# Side-chain swaps in a nanobody against an ArsR-family regulator

The starting design is a 116-residue nanobody that the model cannot place reliably on its target, an ArsR-family transcriptional regulator from Actinomycetes (possibly just one domain of it).

Target: MANYQDGLDAVTSALAQSTRRQILDRLCTGTATSSDLSELTGVGLPTIAKHIATLTAAGLISARKSGRVVTHRIRLAGFDELQAWIATRRSFWDNQLDALERHLEDR

Starting nanobody: EVQLQASGGGLVQAGGSLRLSCAASRSIFFFLRMGWYRQAPGKQRELVASILLFGLKLYPDSVKGRFAISRDNAENTVYLQMNSLKPEDTAVYYCNTIDFRGREFWGQGTQVTVSS

Structure prediction before any mutation:
Amino acid sequence: MANYQDGLDAVTSALAQSTRRQILDRLCTGTATSSDLSELTGVGLPTIAKHIATLTAAGLISARKSGRVVTHRIRLAGFDELQAWIATRRSFWDNQLDALERHLEDR
Amino acid sequence: EVQLQASGGGLVQAGGSLRLSCAASRSIFFFLRMGWYRQAPGKQRELVASILLFGLKLYPDSVKGRFAISRDNAENTVYLQMNSLKPEDTAVYYCNTIDFRGREFWGQGTQVTVSS
Repeated sequence: MANYQDGLDAVTSALAQSTRRQILDRLCTGTATSSDLSELTGVGLPTIAKHIATLTAAGLISARKSGRVVTHRIRLAGFDELQAWIATRRSFWDNQLDALERHLEDR
Repeated sequence: EVQLQASGGGLVQAGGSLRLSCAASRSIFFFLRMGWYRQAPGKQRELVASILLFGLKLYPDSVKGRFAISRDNAENTVYLQMNSLKPEDTAVYYCNTIDFRGREFWGQGTQVTVSS
């Protein structure tokens, strides 16, 4: 319960900032270094490091070290909890609205 | 799971414009990427536009400035506006999507023919 809620809070908080969303979109096309992401977003490396830490802590990206080079990649499994939460709510509301609609029409 | 239907192709003169549509059969919340590819006879399929989960748009140099991709989530539809068309743009155009689990889905193509 608390662990599930904490994970969802971390993911939604990580997605609430436009630079982090831009980073995620870039990583959908392949891996990138912090320097690549700094160039893409126009923000400095210290700020990129904070964004990377936030995304990593939320489980949305991971890092790979090859020699001295660290590359970041999107972690698709990190989105599973959010996707499931949304899908459950959509299915529930669709069913409730269909039932209410049938009830009102039968009146 | 999702089915894609591309439409809007046709015959157009060089310098003209066309707008392609790609309708998805299901409501989409999260697609990592939706894109347009083209394939001319005897050539390999190539990407001509993509739009990513949070709106980043990518184009190869061959179409940059002439083609524009857009997405209408309410209609589950992706568009490709093609301007300043050249005979070299003649191809079958396909849309595809990559879902949240990384699975790739392709639509049937629509023929675009640009005459000189």

All structures and binding effects here are computed, not measured. Numbering is sequential along each chain, not an antibody scheme. Every swap is in the nanobody, and each design is built on and compared with the best design so far.

## p.Leu32Ile

Q: Leu32, in CDR1, has no dependable contacts in the unsettled starting design. Is predicted binding lower or higher after p.Leu32Ile?

A: Higher, and the swap is kept. The nanobody now settles with Ile32 against the target's Leu76. Both side chains are equally large and nonpolar, so branching nearer the backbone probably gives the better fit.

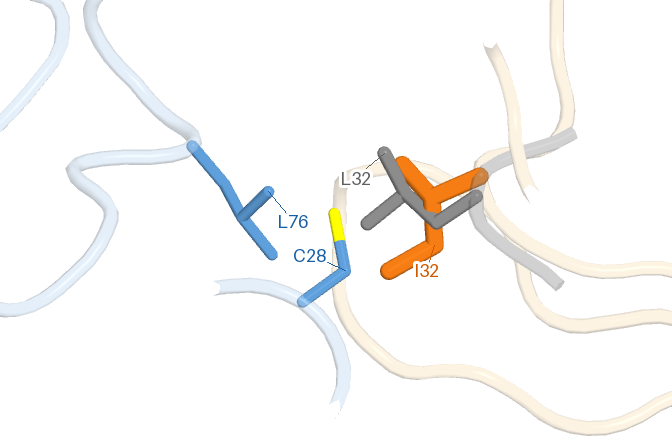
Close-up of p.Leu32Ile by target Cys28 and Leu76, with the old side chain gray, the new one orange and target residues blue. Each close-up shows one of several predicted models, with close polar atoms joined by dashes; a bond that most other predictions lack is treated as absent in the text.

## p.Phe100Ala

Q: Phe100, in CDR3, rests against the target's Phe79 and Gln83. Suppose p.Phe100Ala is introduced. What happens to binding?

A: It is predicted to weaken greatly, and the docking becomes uncertain. A methyl group presumably cannot cover the surface that the ring buries.

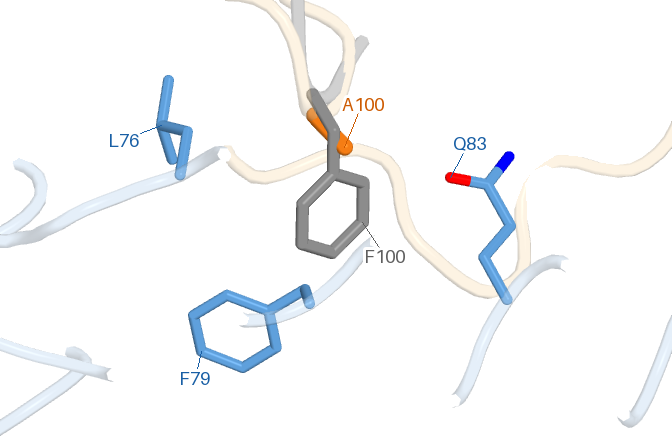
Position 100 with p.Phe100Ala, beside target Leu76, Phe79 and Gln83.

## p.Leu53Val and p.Phe100Leu

Q: The backbone of Leu53, in CDR2, hydrogen-bonds to the target's Asp25, while Phe100 meets its Phe79 and Gln83. If only predicted gains are worth making, does p.Leu53Val with p.Phe100Leu qualify?

A: It doesn't; predicted binding falls steeply, with no stable placement. Leucine may be a poor substitute for a flat ring, though valine could also disturb CDR2.

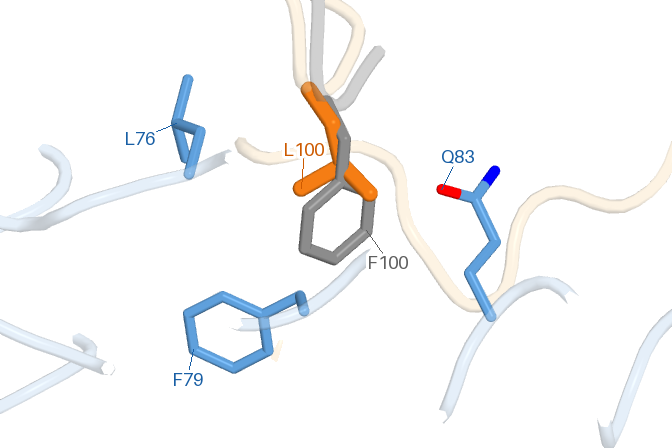
The p.Phe100Leu swap near target Leu76, Phe79 and Gln83.

## p.Leu53Ile, p.Leu56Ala and p.Phe100Arg

Q: Leu53 and Leu56 both make backbone hydrogen bonds to target Asp25, which Leu56 also leans on; Phe100 touches target Phe79 and Gln83. What is the predicted effect of p.Leu53Ile, p.Leu56Ala and p.Phe100Arg, in brief?

A: Strongly negative, leaving the contacts unresolved. A charge beside the target's Phe79 is a plausible cause, but the three swaps cannot be separated.

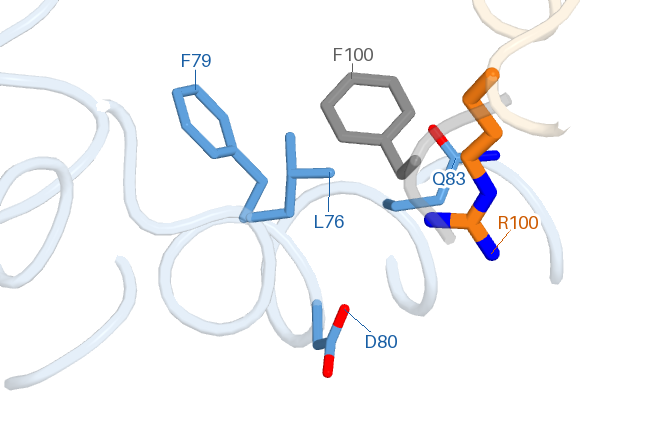
The p.Phe100Arg swap with target Leu76, Phe79, Asp80 and Gln83.

## p.Ile32Ser and p.Arg101Gln

Q: Ile32 touches the target's Leu76, and Arg101, in CDR3, forms a salt bridge with its Asp80. Is predicted binding lower or higher after p.Ile32Ser and p.Arg101Gln?

A: Much lower, and the model loses the pose. Serine offers little nonpolar surface and glutamine has no charge, so either could be responsible.

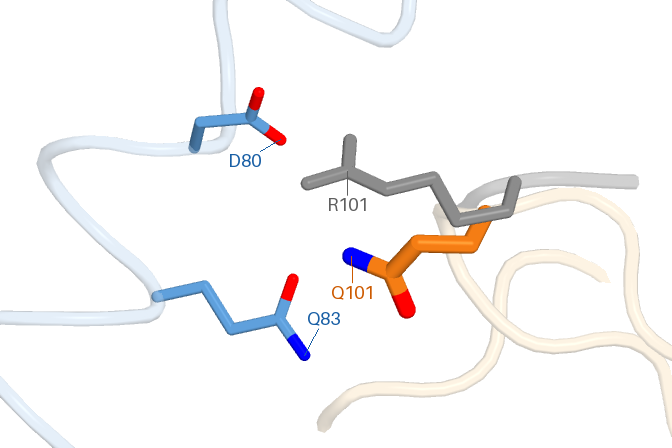
The p.Arg101Gln swap beside target Asp80 and Gln83.

## p.Arg101Leu

Q: Suppose p.Arg101Leu alone replaces the arginine that pairs with the target's Asp80. What happens to binding?

A: It is expected to weaken sharply, with no trustworthy docking. Leucine cannot pair with a carboxylate, which suggests that the salt bridge helps hold this design in place.

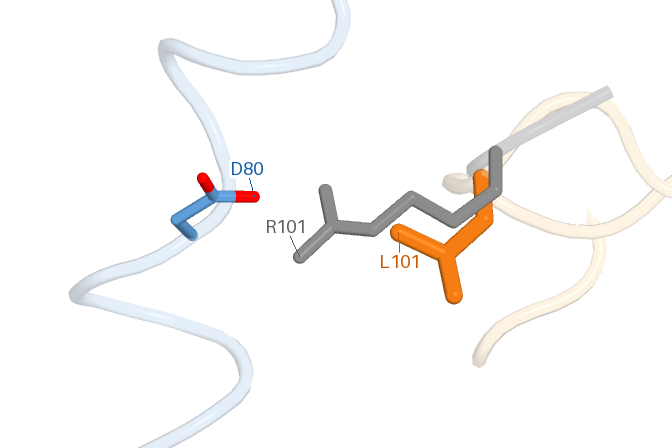
The p.Arg101Leu swap facing target Asp80.

## p.Ile32Gly and p.Leu56Ala

Q: Ile32 contacts target Leu76; Leu56 lies against target Asp25 and bonds to it through the backbone. Do p.Ile32Gly and p.Leu56Ala together qualify as a predicted improvement?

A: They don't; computed binding drops a long way and the placement is unclear. Alanine can still make a backbone bond, so lost side-chain bulk at either site, or glycine's flexibility, is the likelier explanation.

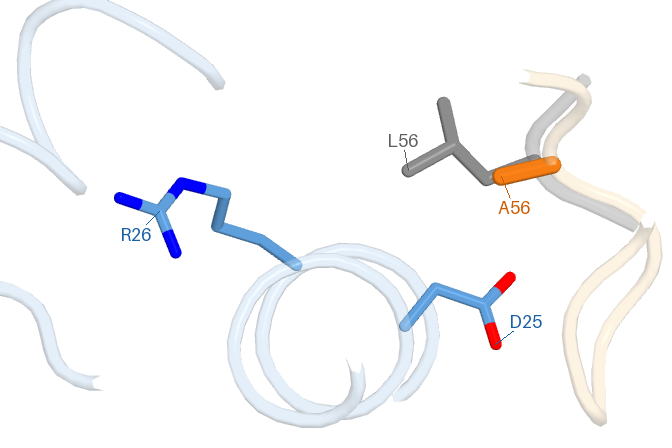
The p.Leu56Ala swap near target Asp25 and Arg26.

## p.Phe30Ser, p.Leu52Phe and p.Phe100Arg

Q: Phe30, in CDR1, grazes target Gln83; Leu52, in CDR2, sits against target Asp25 and Thr29; Phe100 meets target Phe79 and Gln83. What is the predicted effect of p.Phe30Ser, p.Leu52Phe and p.Phe100Arg?

A: Very negative, without a settled complex. Losing the ring at 100 may be enough, although a new ring at 52 could also crowd the target's helix.

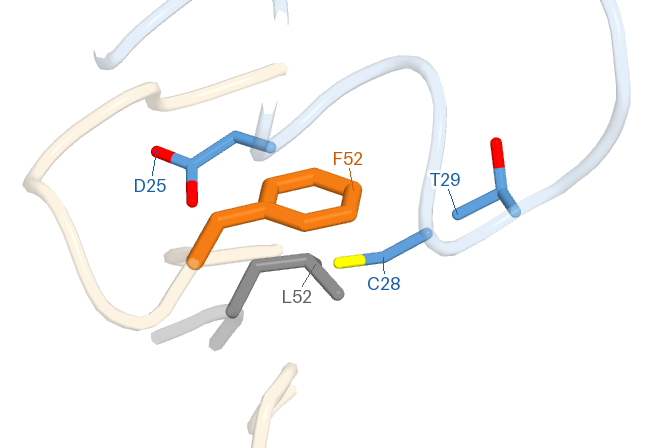
The p.Leu52Phe swap beside target Asp25, Cys28 and Thr29.

## p.Leu52Asn, p.Leu56Phe and p.Phe100Tyr

Q: Leu52 touches target Asp25 and Thr29, Leu56 touches and hydrogen-bonds to that aspartate, and Phe100 lies on target Phe79 and Gln83. Is predicted binding lower or higher after p.Leu52Asn, p.Leu56Phe and p.Phe100Tyr?

A: Far lower, with no reliable pose. Added polarity at 52 or 100, or a rigid ring at 56, might each upset the fit.

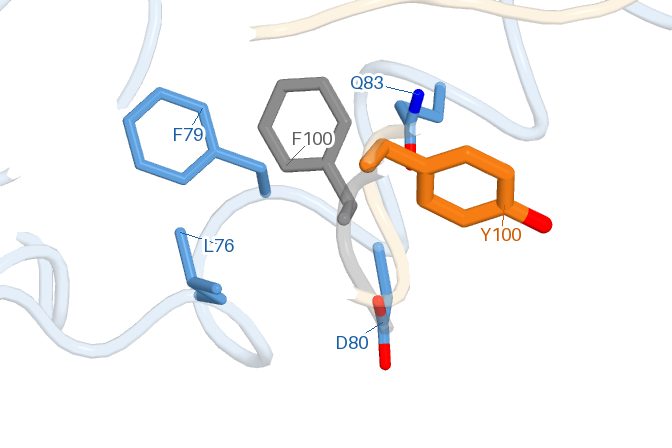
The p.Phe100Tyr swap laid onto the earlier pose, by target Leu76, Phe79, Asp80 and Gln83.

## p.Met34Thr, p.Leu52Met and p.Gly102Met

Q: Met34 (CDR1) and Gly102 (CDR3) make no lasting target contact, while Leu52 meets target Asp25 and Thr29. Suppose p.Met34Thr, p.Leu52Met and p.Gly102Met are introduced. What happens to binding?

A: It is predicted to improve, and all three swaps carry forward. Met52 retains both contacts and adds the target's Cys28, Met102 reaches its Leu76, and Thr34 stays out of contact. The flexible methionines probably extend the nonpolar interface, though no single swap can be credited.

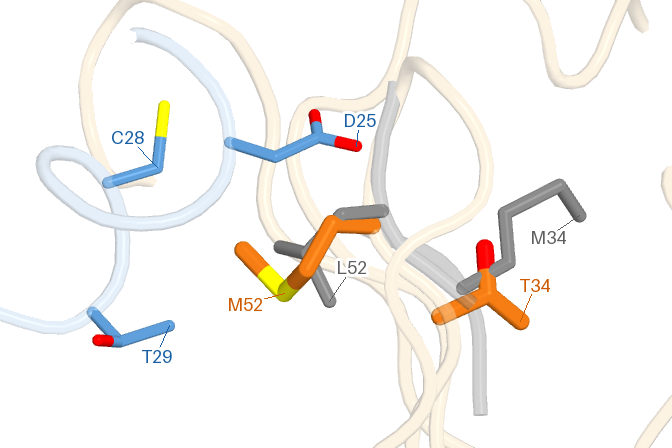
The p.Leu52Met and p.Met34Thr swaps, with target Asp25, Cys28 and Thr29.

## p.Ile32Pro and p.Gly55Pro

Q: Ile32 now touches both Cys28 and Leu76 of the target, and the backbone of Gly55, in CDR2, bonds to its Asp25. Does p.Ile32Pro with p.Gly55Pro qualify as a predicted gain?

A: It doesn't; modelled binding plunges and the docking is unresolved. Proline restricts the backbone and lacks an amide hydrogen, so it may distort either loop or break the bond at 55.

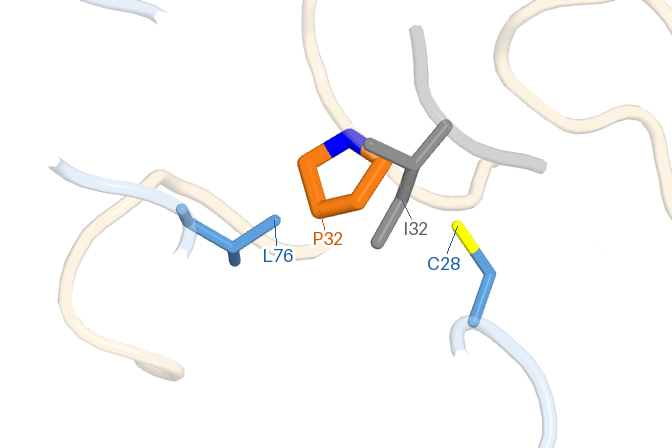
The p.Ile32Pro swap next to target Cys28 and Leu76.

## p.Phe30Leu

Q: Phe30 now rests on the target's Gln83 and Ile86. What is the predicted effect of p.Phe30Leu?

A: Neutral, so Phe30 stays. Leu30 only brushes the target's Gln83, which suggests that the ring's extra contact contributes little in this design.

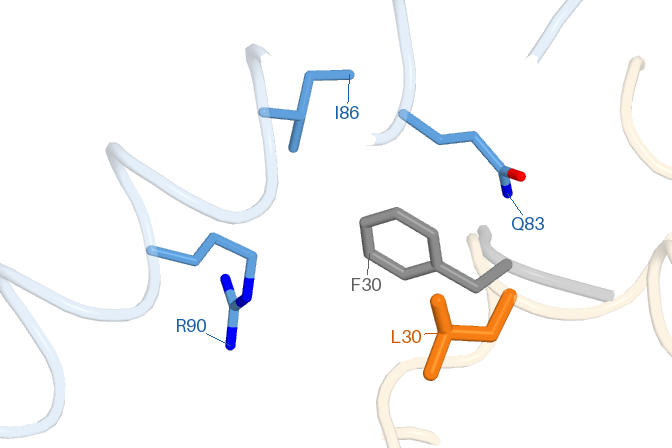
The p.Phe30Leu swap near target Gln83, Ile86 and Arg90.

## p.Phe54Tyr

Q: Phe54, in CDR2, nestles among the target's Leu15, Arg21, Leu24 and Asp25, and its backbone bonds to that aspartate. Is predicted binding lower or higher after p.Phe54Tyr?

A: Much lower, and the nanobody no longer docks convincingly. Only a hydroxyl is added, so this largely nonpolar pocket probably lacks either room or a hydrogen-bond partner for it.

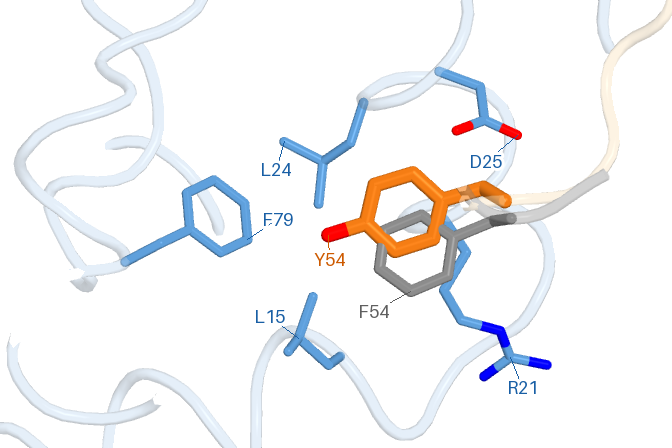
The p.Phe54Tyr swap laid onto the earlier pose, among target Leu15, Arg21, Leu24, Asp25 and Phe79.

## p.Phe54Tyr, p.Gly55Ser and p.Met102Ile

Q: Phe54 fills the pocket by target Leu15 and Leu24, Gly55 bonds to target Asp25, and Met102 touches target Leu76. Suppose p.Phe54Tyr, p.Gly55Ser and p.Met102Ile are combined. What happens to binding?

A: It is predicted to weaken greatly, with the placement in doubt. Tyrosine does this unaided, so we learn only that the other swaps do not rescue it.

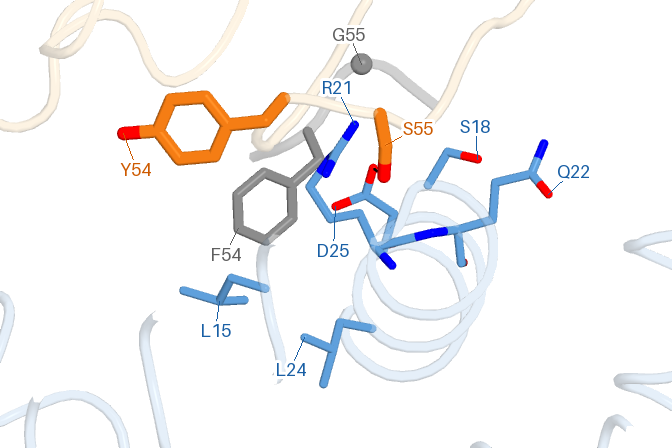
The p.Phe54Tyr and p.Gly55Ser swaps near target Leu15, Arg21, Leu24 and Asp25.

## p.Leu53Phe, p.Phe54Met and p.Phe100Pro

Q: Leu53 bonds to target Asp25, Phe54 occupies the neighbouring pocket, and Phe100 spans target Leu76, Phe79 and Gln83. Does the set p.Leu53Phe, p.Phe54Met and p.Phe100Pro qualify as a predicted gain?

A: It doesn't; computed binding falls heavily and no clear pose remains. Removing two well-seated rings is the likely cause, though the swap at 53 may contribute.

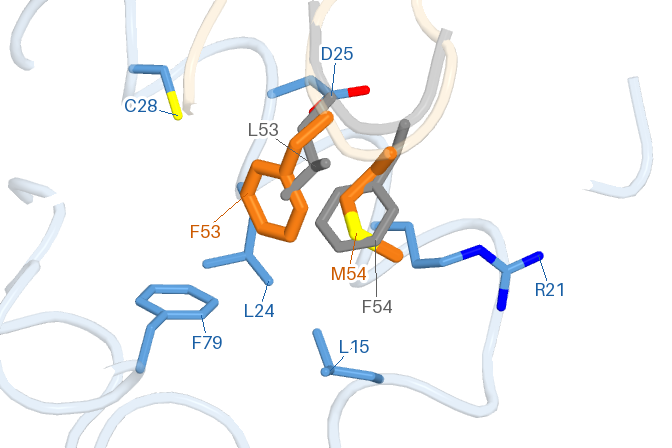
The p.Phe54Met and p.Leu53Phe swaps by target Leu15, Arg21, Leu24, Asp25 and Cys28.

## p.Ile28Leu and p.Leu56Met

Q: Ile28, in CDR1, has no persistent target contact; Leu56 leans on target Asp25 and bonds to it through the backbone. What is the predicted effect of p.Ile28Leu and p.Leu56Met?

A: Positive, and both are kept. Met56 preserves those interactions and also reaches the target's Arg26, perhaps thanks to its longer, unbranched chain. Leu28 remains out of contact but could shift its loop, since Phe30 gains the target's Ala87.

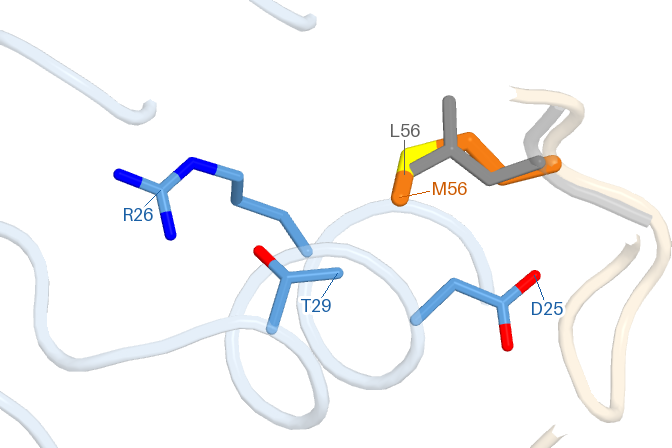
The p.Leu56Met swap beside target Asp25, Arg26 and Thr29.

## p.Met56Gln

Q: Met56 lies along the target's Asp25 and Arg26, with a backbone bond to the aspartate. Is predicted binding lower or higher after p.Met56Gln?

A: Lower, so methionine stays. Gln56 keeps both interactions with the target's Asp25 but loses its Arg26, and Phe30 parts from its Arg90. Glutamine is similar in length, so nonpolar character seems to matter as well as reach.

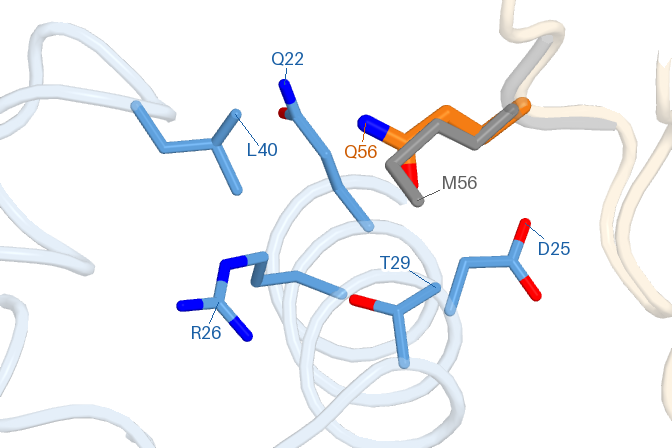
The p.Met56Gln swap near target Gln22, Asp25, Arg26 and Thr29.

## p.Phe29Lys and p.Phe30Ser

Q: Phe29, in CDR1, touches the target's Ile86, and Phe30 covers its Gln83, Ile86, Ala87 and Arg90. Suppose p.Phe29Lys and p.Phe30Ser are introduced. What happens to binding?

A: It is expected to weaken severely, leaving no dependable docking. Together the swaps probably strip the nonpolar cover from the target's Ile86, and lysine may be repelled by its Arg90.

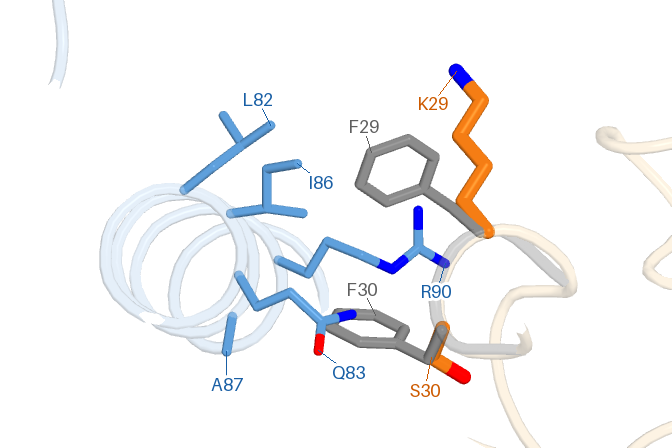
The p.Phe30Ser and p.Phe29Lys swaps laid onto the earlier pose, by target Gln83, Ile86, Ala87 and Arg90.

## The best design and what the target favors

The best design carries p.Ile28Leu, p.Leu32Ile, p.Met34Thr, p.Leu52Met, p.Leu56Met and p.Gly102Met. Its predicted binding is far better than the start's, with moderate confidence in the interface.

Final nanobody: EVQLQASGGGLVQAGGSLRLSCAASRSLFFFIRTGWYRQAPGKQRELVASIMLFGMKLYPDSVKGRFAISRDNAENTVYLQMNSLKPEDTAVYYCNTIDFRMREFWGQGTQVTVSS

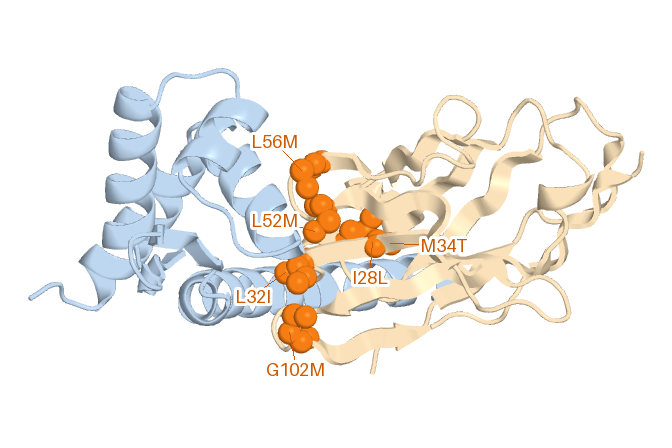
The whole final complex, target pale blue and nanobody pale orange, with side chains changed from the start as orange spheres.

The predictions favor nonpolar side chains spread across the target's helices, around one polar anchor: target Asp25, which hydrogen-bonds to the backbone of nanobody residues 53 to 56. They favor phenylalanine at 54, in the pocket by target Leu15 and Leu24, and at 100, against target Leu76, Phe79 and Gln83. Isoleucine suits 32, beside target Cys28 and Leu76. Methionine is preferred to glutamine at 56 and also fits at 52 and 102, although those two arrive only in combination.

Nanobody Phe29 and Phe30 cover the target's Ile86, with leucine tolerated at 30 when tried. Arg101 is worth keeping on the earlier evidence, although its salt bridge to target Asp80 is not among the final contacts.

The predictions argue most directly against tyrosine at 54, alanine at 100 and leucine at 101. Less certainly, because the swaps come in groups, they disfavor prolines in the contact loops, small residues at 32, and charged or polar replacements for the interface rings.